Biochemist: The target is an HTH luxR-type domain-containing protein from Acidobacteriota.

Target sequence: MQPRERLTMKEMQVALLVWQGLTNRNIAQTIGTTEQVVKNYLRNTFDKLGVWSRLELALYVASHGGLKWSEEFGIRQEEVAGYHRA

Starting minibinder: SEALKRILQAIKFFNKFMDPNYRAAADDDGDDEDDAEDYARERRRGLEALARFIARVLEEEAQ

Structure prediction before any mutation:
């Protein structure tokens, strides 16, 4: 069983946005929630993956698909990028 | 090479996420009075994670 299979869709979304370099505020705006909820997602994600920081989370995402990180779970890049595209 | 691009990207992530200015902007909940000691610990852990990532990338390239 891969550790990323323990993540919820929200946790996977947040991880991808961290990989893109977004702050918690930017992530909250992107997924329509608060910074505190984002921090809770990150804490749970860290615990599930066994990582200790945003850096380690970003490296984990890079090791497991990078831009394709969420595609295995049906999340597209434009859905998590936080800005509209034509 | 692809492996080199992945390693350079990982180094950029390390530099970005360990930058005190980025860390302050990314999470305002932290206390500044403890940041120096926690920063040093996180930096060491981050370097170890980066080294493991680089080793994995190189191992994959050797296959």
């Amino acid at each position: 069983m891969q550790p990323r299979e323990r993540l919820t869709m929200k946790e996977m979304q947040v991880a991808l946005l961290v990989w893109q370099g977004l702050t918690n505020r930017n992530i909250a705006q992107t997924i329509g929630t608060t910074e505190q909820v984002v921090k809770n997602y990150l804490r749970n994600t860290f615990d599930k993956l066994g990582v200790w920081s945003r850096l380690e989370l970003a490296l984990y995402v890079a090791s497991h698909g990078g831009l394709k990180w969420s595609e295995e779970f049906g999340i597209r890049q434009e859905e998590v990028a936080g800005y509209h595209r034509a | 090479s692809e492996a080199l691009k992945r390693i350079l990207q990982a180094i950029k992530f390390f530099n970005k996420f360990m930058d005190p200015n980025y860390r302050a902007a990314a999470d305002d909940d932290g206390d500044d009075e403890d940041d120096a000691e926690d920063y040093a610990r996180e930096r060491r852990r981050g370097l170890e994670a980066l080294a493991r990532f680089i080793a994995r990338v190189l191992e994959e390239e050797a296959q």

Structural biologist: All structures here are computed, so every effect on binding is a prediction, not a measurement.

Biochemist: The starting binder, our first reference, has no reliable placement on the target. Does Q9N+R45N+F53Y, in helices 1 and 3, weaken the interaction?

Structural biologist: No, the predicted interaction is essentially unaffected, and the reference stays. Tyr53 lies against target Leu59, Ala62 and Ser63, Asn45 grazes target Trp52 and Glu56, and Asn9 finds no lasting partner.

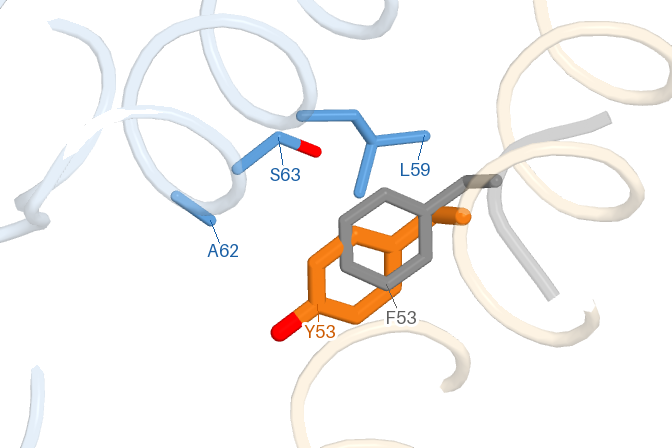
F53Y beside target Leu59, Ala62 and Ser63, with the old side chain gray, the new one orange and target residues blue. Each close-up shows one of several predicted models, with close polar atoms joined by dashes; the text follows the consensus of the predictions, so the two can differ.

Biochemist: Could Q9H+Y22L+D29F, in helix 1, helix 2 and a loop, give a tighter hold?

Structural biologist: No, a looser hold is predicted. Neither design docks convincingly, so contacts can't explain why.

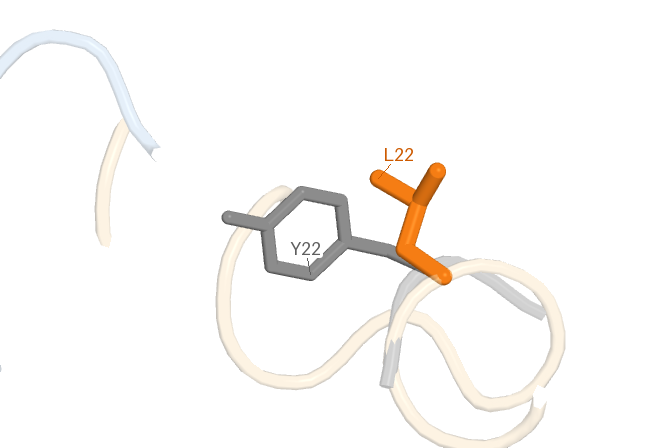
Y22L, with the old binder overlaid on the new pose.

Biochemist: Q9E+A26S+G46D changes each helix. Better, worse or tie?

Structural biologist: Far better in the prediction, and it becomes the reference. Ser26 hydrogen-bonds with target Asn24, while Asp46 bonds to target Ser53 and rests against Leu55. Glu9 skims target Trp19 and Ala62. The hydrogen bonds plausibly anchor two helices, though no swap can be credited alone.

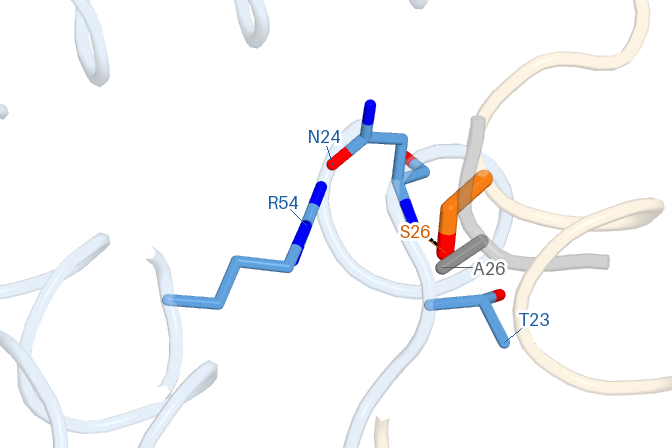
A26S with target Thr23, Asn24 and Arg54.

Biochemist: Binder Ala10 meets target Leu59, Ala25 meets target Thr23, and Ser26 bonds to target Asn24. Would A10S+A25F+S26K make a stronger or weaker binder?

Structural biologist: Much weaker, by prediction, with no dependable pose. Bulky side chains at 25 and 26 may keep helix 2 from approaching the target's loop.

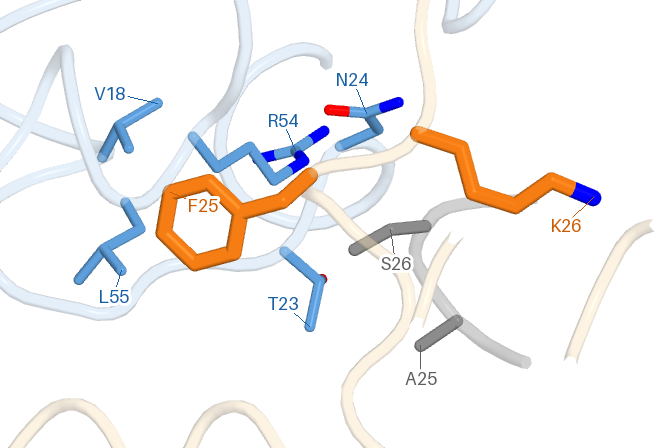
A25F+S26K overlaid on the reference pose, near target Thr23, Asn24 and Arg54.

Biochemist: Binder Ser26 and Asp46 bond to target Asn24 and Ser53, and Leu50 brushes target Leu55. Does S26G+D46S+L50F undermine what the reference does well?

Structural biologist: Yes, it severely undermines predicted binding, and placement becomes uncertain. Glycine may loosen helix 2, and serine may not reach as far as aspartate.

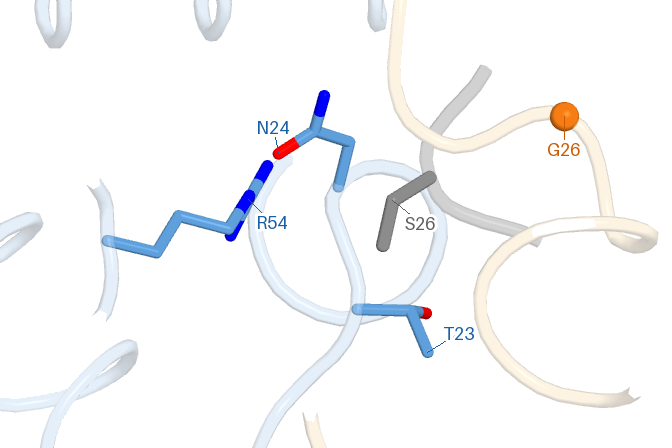
S26G overlaid on the reference pose, with target Thr23, Asn24 and Arg54.

Biochemist: Binder Phe13, in helix 1, contacts target Trp19, Ala58 and Leu59; Ala24 and Gly30 have no regular partners. Does F13L+A24E+G30D gain or lose affinity?

Structural biologist: It gains predicted affinity and becomes the reference. Leu13 keeps only target Trp19, and neither new acid makes lasting contact. Binder Lys16 now bonds to target Gly21's backbone, Asp28 no longer sits near the like-charged target Glu35, and Arg45 leaves target Ser53. Perhaps the smaller leucine lets the binder settle differently, though the acids could contribute.

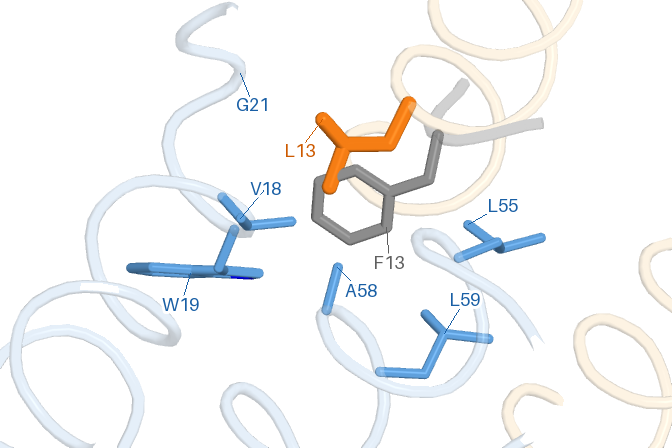
F13L with target Trp19, Ala58 and Leu59.

Biochemist: Binder Leu13 rests on target Trp19, while Arg6 and Arg52 just reach target Ser63 and Glu56. Does R6P+L13F+R52V weaken the interaction?

Structural biologist: Yes, it weakens the modelled interaction. Phe13 touches target Trp19 and Ala58, but Pro6 and Val52 disengage, and Lys16 loses its bond to target Gly21. That bond may depend on leucine at 13, and proline could also distort helix 1.

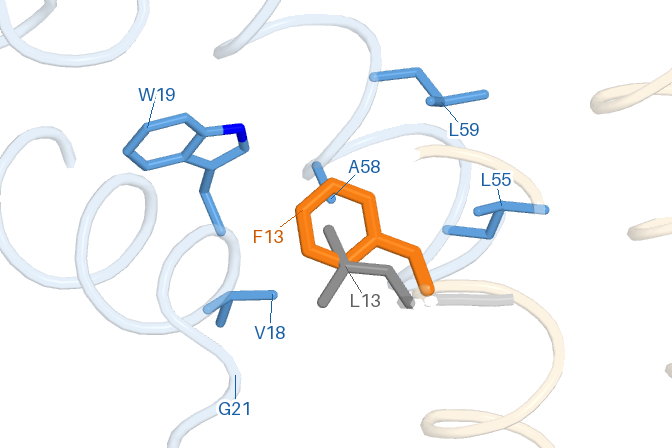
L13F with target Trp19, Gly21 and Ala58.

Biochemist: Binder Ala49 grazes target Glu56 and Leu59, with Leu13 on target Trp19 and Ser26 bonded to target Asn24. Could L13F+S26E+A49G tighten the hold?

Structural biologist: No, the expected hold is far looser, without a clear docking position. Glutamate may be too long for serine's bond to the target backbone, and glycine may destabilize helix 3.

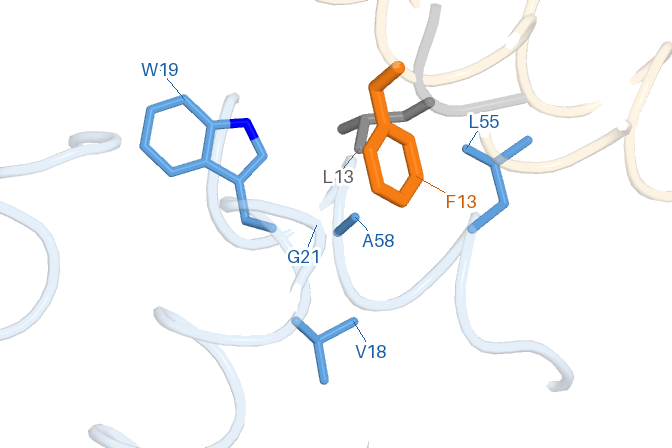
L13F overlaid on the reference pose, near target Trp19, Leu55 and Ala58.

Biochemist: Binder Leu13 and Phe53 lean on target Trp19 and Leu59, and Asp28 brushes target Lys39. How would you tag L13I+D28N+F53L: better, worse or tie?

Structural biologist: Worse, by a large computed margin. Ile13 trades target Trp19 for Leu55 and Ala58, Leu53 hardly reaches target Leu59, and Asn28 has no stable contact. Binder Lys16 loses its bond to target Gly21, and Tyr22 its packing against target Arg54. Shape seems to matter beyond hydrophobicity.

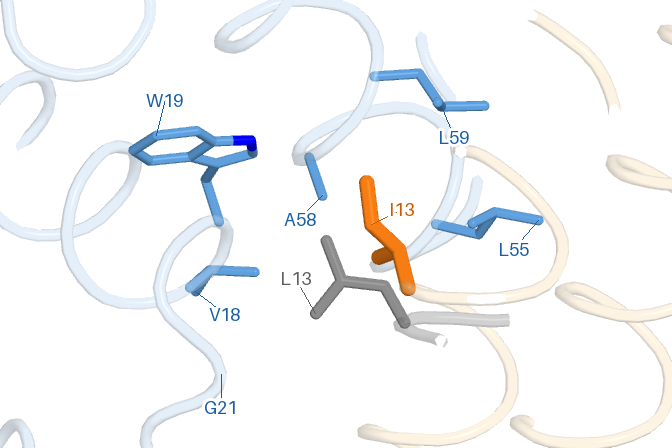
L13I with target Trp19, Leu55 and Ala58.

Biochemist: Binder Phe14 touches target Leu55, and Phe17 nestles among target Val18, Arg54, Leu55 and Ala58. Tyr22 lies against target Leu22, Thr23 and Arg54, bonding to Leu22's backbone and Arg54. Is F14Y+F17Y+Y22H stronger or weaker?

Structural biologist: Far weaker, as modelled. Tyr14 keeps target Leu55, and Tyr17 bonds to target Val18's backbone and keeps Arg54 and Leu55, but loses Ala58. His22 merely grazes target Arg54. The new bond probably can't repay burying a hydroxyl and losing Tyr22's network.

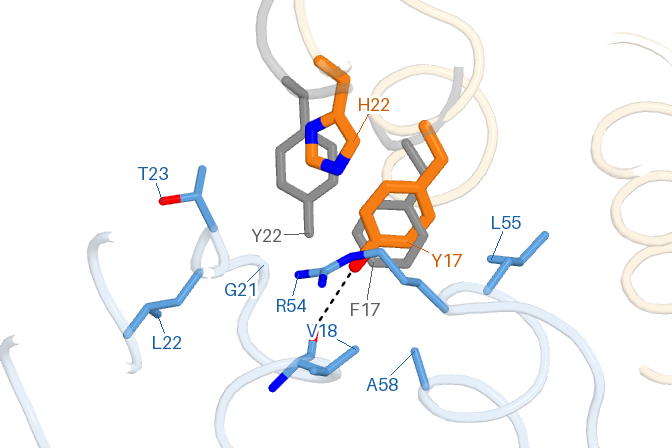
F17Y+Y22H with target Val18, Leu22, Thr23, Arg54 and Leu55.

Biochemist: Binder Ala10 skims target Leu55 and Leu59, Leu13 meets target Trp19, and Phe17 fills that same nook. Does A10F+L13Y+F17M undermine this arrangement?

Structural biologist: Yes, predicted binding falls sharply, and no credible pose remains. Larger rings may crowd helix 1's contact face, while methionine lacks phenylalanine's flat surface.

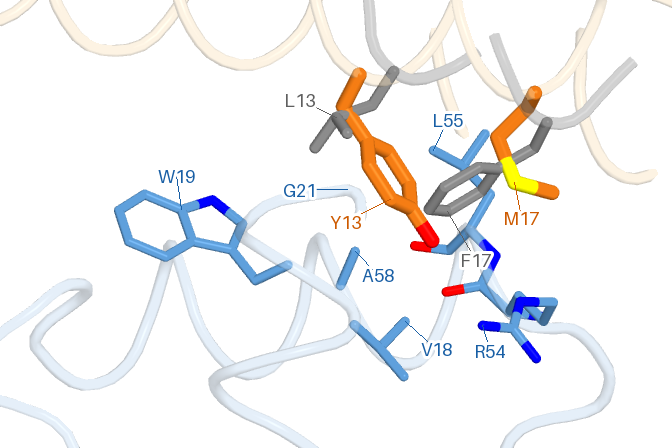
L13Y+F17M overlaid on the reference pose, with target Val18, Trp19, Leu55 and Ala58.

Biochemist: With Phe17 in its nook, binder Ala25 and Phe53 touch target Thr23 and Leu59. Does F17Q+A25F+F53W gain or lose affinity?

Structural biologist: It loses a great deal of predicted affinity and can't be placed reliably. Polar glutamine probably suits the nook poorly, and either enlargement could clash.

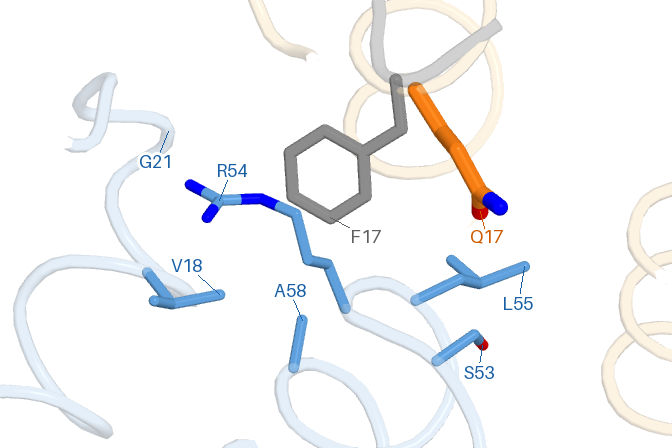
F17Q with target Val18, Arg54, Leu55 and Ala58.

Biochemist: Binder Lys16, in helix 1, touches target Gly21 and bonds to its backbone; loop residue Asp28 brushes target Lys39. Does K16L+D28Q weaken the interaction?

Structural biologist: No, the predicted interaction tightens, making this the reference. Leu16 lies against target Gly21 without the bond, and Gln28 has no persistent partner. Binder Ala25 and Ser26 gain packing against target Arg25 and Asn24. Leucine may be cheaper to bury than lysine, or removing the loop charge may help helix 2 settle.

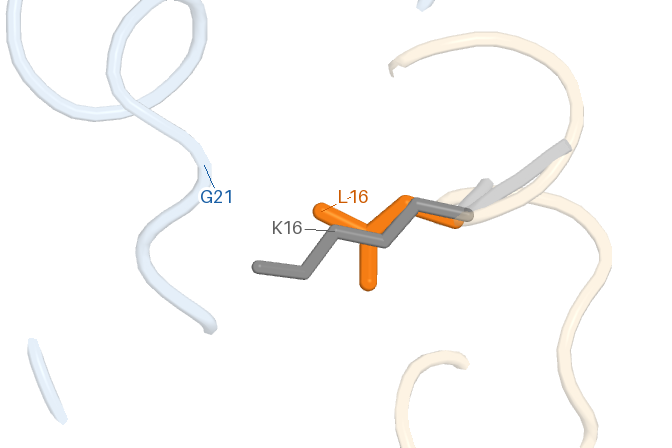
K16L beside target Gly21.

Biochemist: Binder Ala10 lightly touches target Leu55 and Leu59; Asp35 and Ala40 make no consistent contact. Could A10G+D35T+A40R give a tighter hold?

Structural biologist: No, the computed hold stays similar, and the reference stands. Gly10 keeps those light contacts, while Thr35 and Arg40 remain unengaged. Binder Glu9 gains a bond to target Trp19 as Arg45 leaves target Trp52, possibly an even trade.

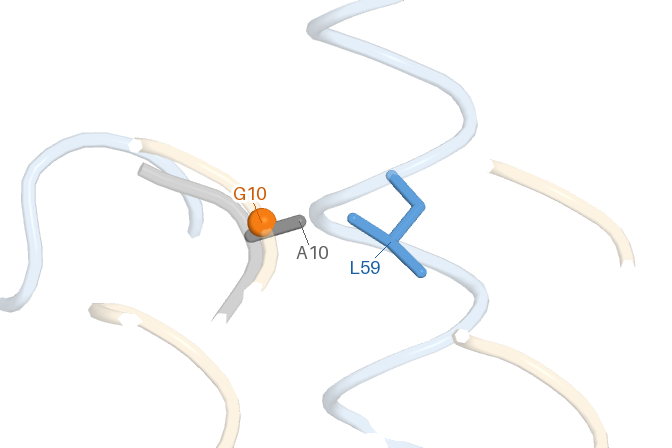
A10G beside target Leu59.

Biochemist: Binder Asp27 grazes target Lys39, while Asp31 in the same loop and Glu48 in helix 3 lack steady partners. Is D27G+D31P+E48R better, worse or a tie?

Structural biologist: A predicted tie, so it isn't kept. Gly27 still grazes target Lys39, and Pro31 and Arg48 stay unengaged. Target Glu56 loses its packing with binder Ala49 and its salt bridge with binder Arg52, suggesting these are dispensable.

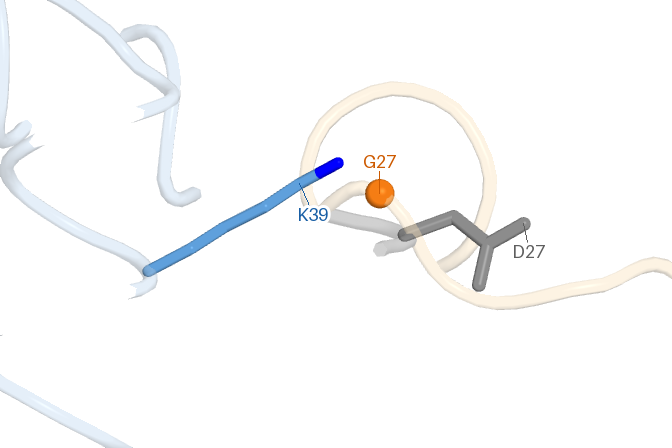
D27G beside target Lys39.

Biochemist: Binder Tyr22 bonds to target Leu22 and Arg54, Phe53 covers target Leu59, and Ala10 skims target Leu55 and Leu59. Would you call A10V+Y22T+F53L stronger or weaker?

Structural biologist: Much weaker in the prediction, with no trustworthy pose. Threonine is probably too short to span tyrosine's partners, though the other swaps may share the blame.

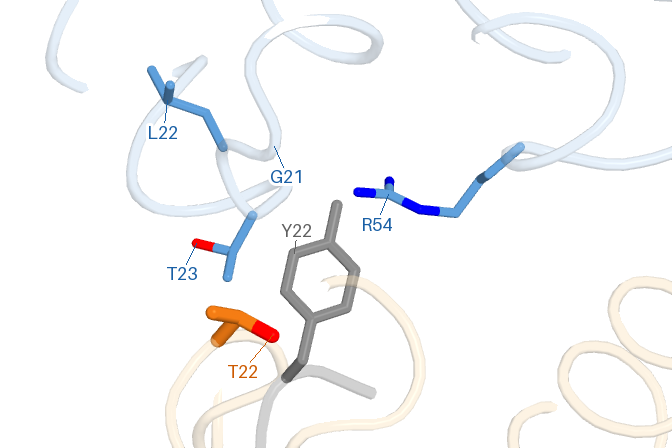
Y22T with target Leu22, Thr23 and Arg54.

Biochemist: Binder Ala10 brushes target Leu55 and Leu59, and Asp27 brushes target Lys39. Does A10G+D27G gain or lose affinity?

Structural biologist: It loses predicted affinity. Both glycines keep those faint contacts, and Gly27 also skims target Asn24, but binder Ala25 stops packing against target Arg25. Each swap appears in a tied design, so their combined flexibility may be the cost; the contacts don't settle it.

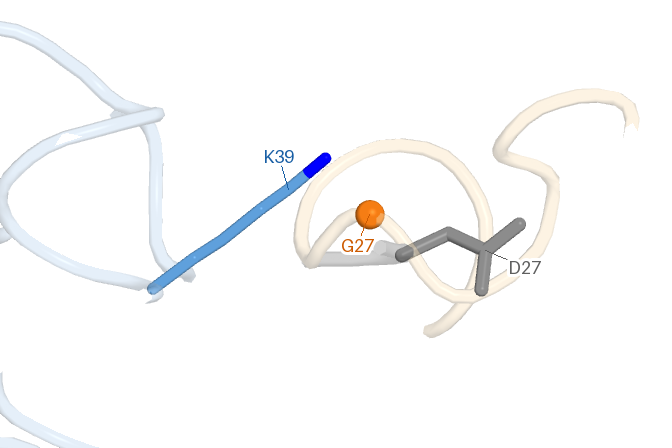
D27G near target Lys39.

Biochemist: Which design comes out best overall?

Structural biologist: The one carrying Q9E+F13L+K16L+A24E+A26S+D28Q+G30D+G46D. It has a confidently modelled interface and is predicted to bind far better than the start.

Final sequence: SEALKRILEAIKLFNLFMDPNYREASDQDDDDEDDAEDYARERRRDLEALARFIARVLEEEAQ

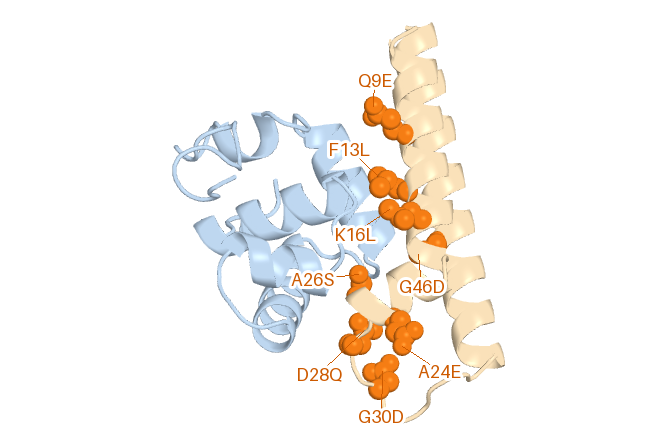
The final complex, with the target pale blue, the binder pale orange and side chains that differ from the start as orange spheres.

Biochemist: What does this target want from a binder?

Structural biologist: The predictions favor a hydrophobic face on helix 1: Leu13 against target Trp19, Phe14 against target Leu55, Leu16 over target Gly21, and Phe17 among target Val18, Arg54, Leu55 and Ala58.

On helix 2, they favor Tyr22 bridging target Leu22 and Arg54, with small Ala25 and Ser26 close enough for backbone hydrogen bonds around target Asn24. On helix 3, they favor Asp46 bonding to target Ser53 and Phe53 covering target Leu59. Contacts with target Trp52 and Glu56 look less essential.

Because the swaps come in groups, individual effects remain inferences. Still, the predictions argue against bulk at binder positions 10, 25 and 26, polar replacements for Phe17, shorter side chains at 22, 46 and 53, and glycines at 10 and 27 together.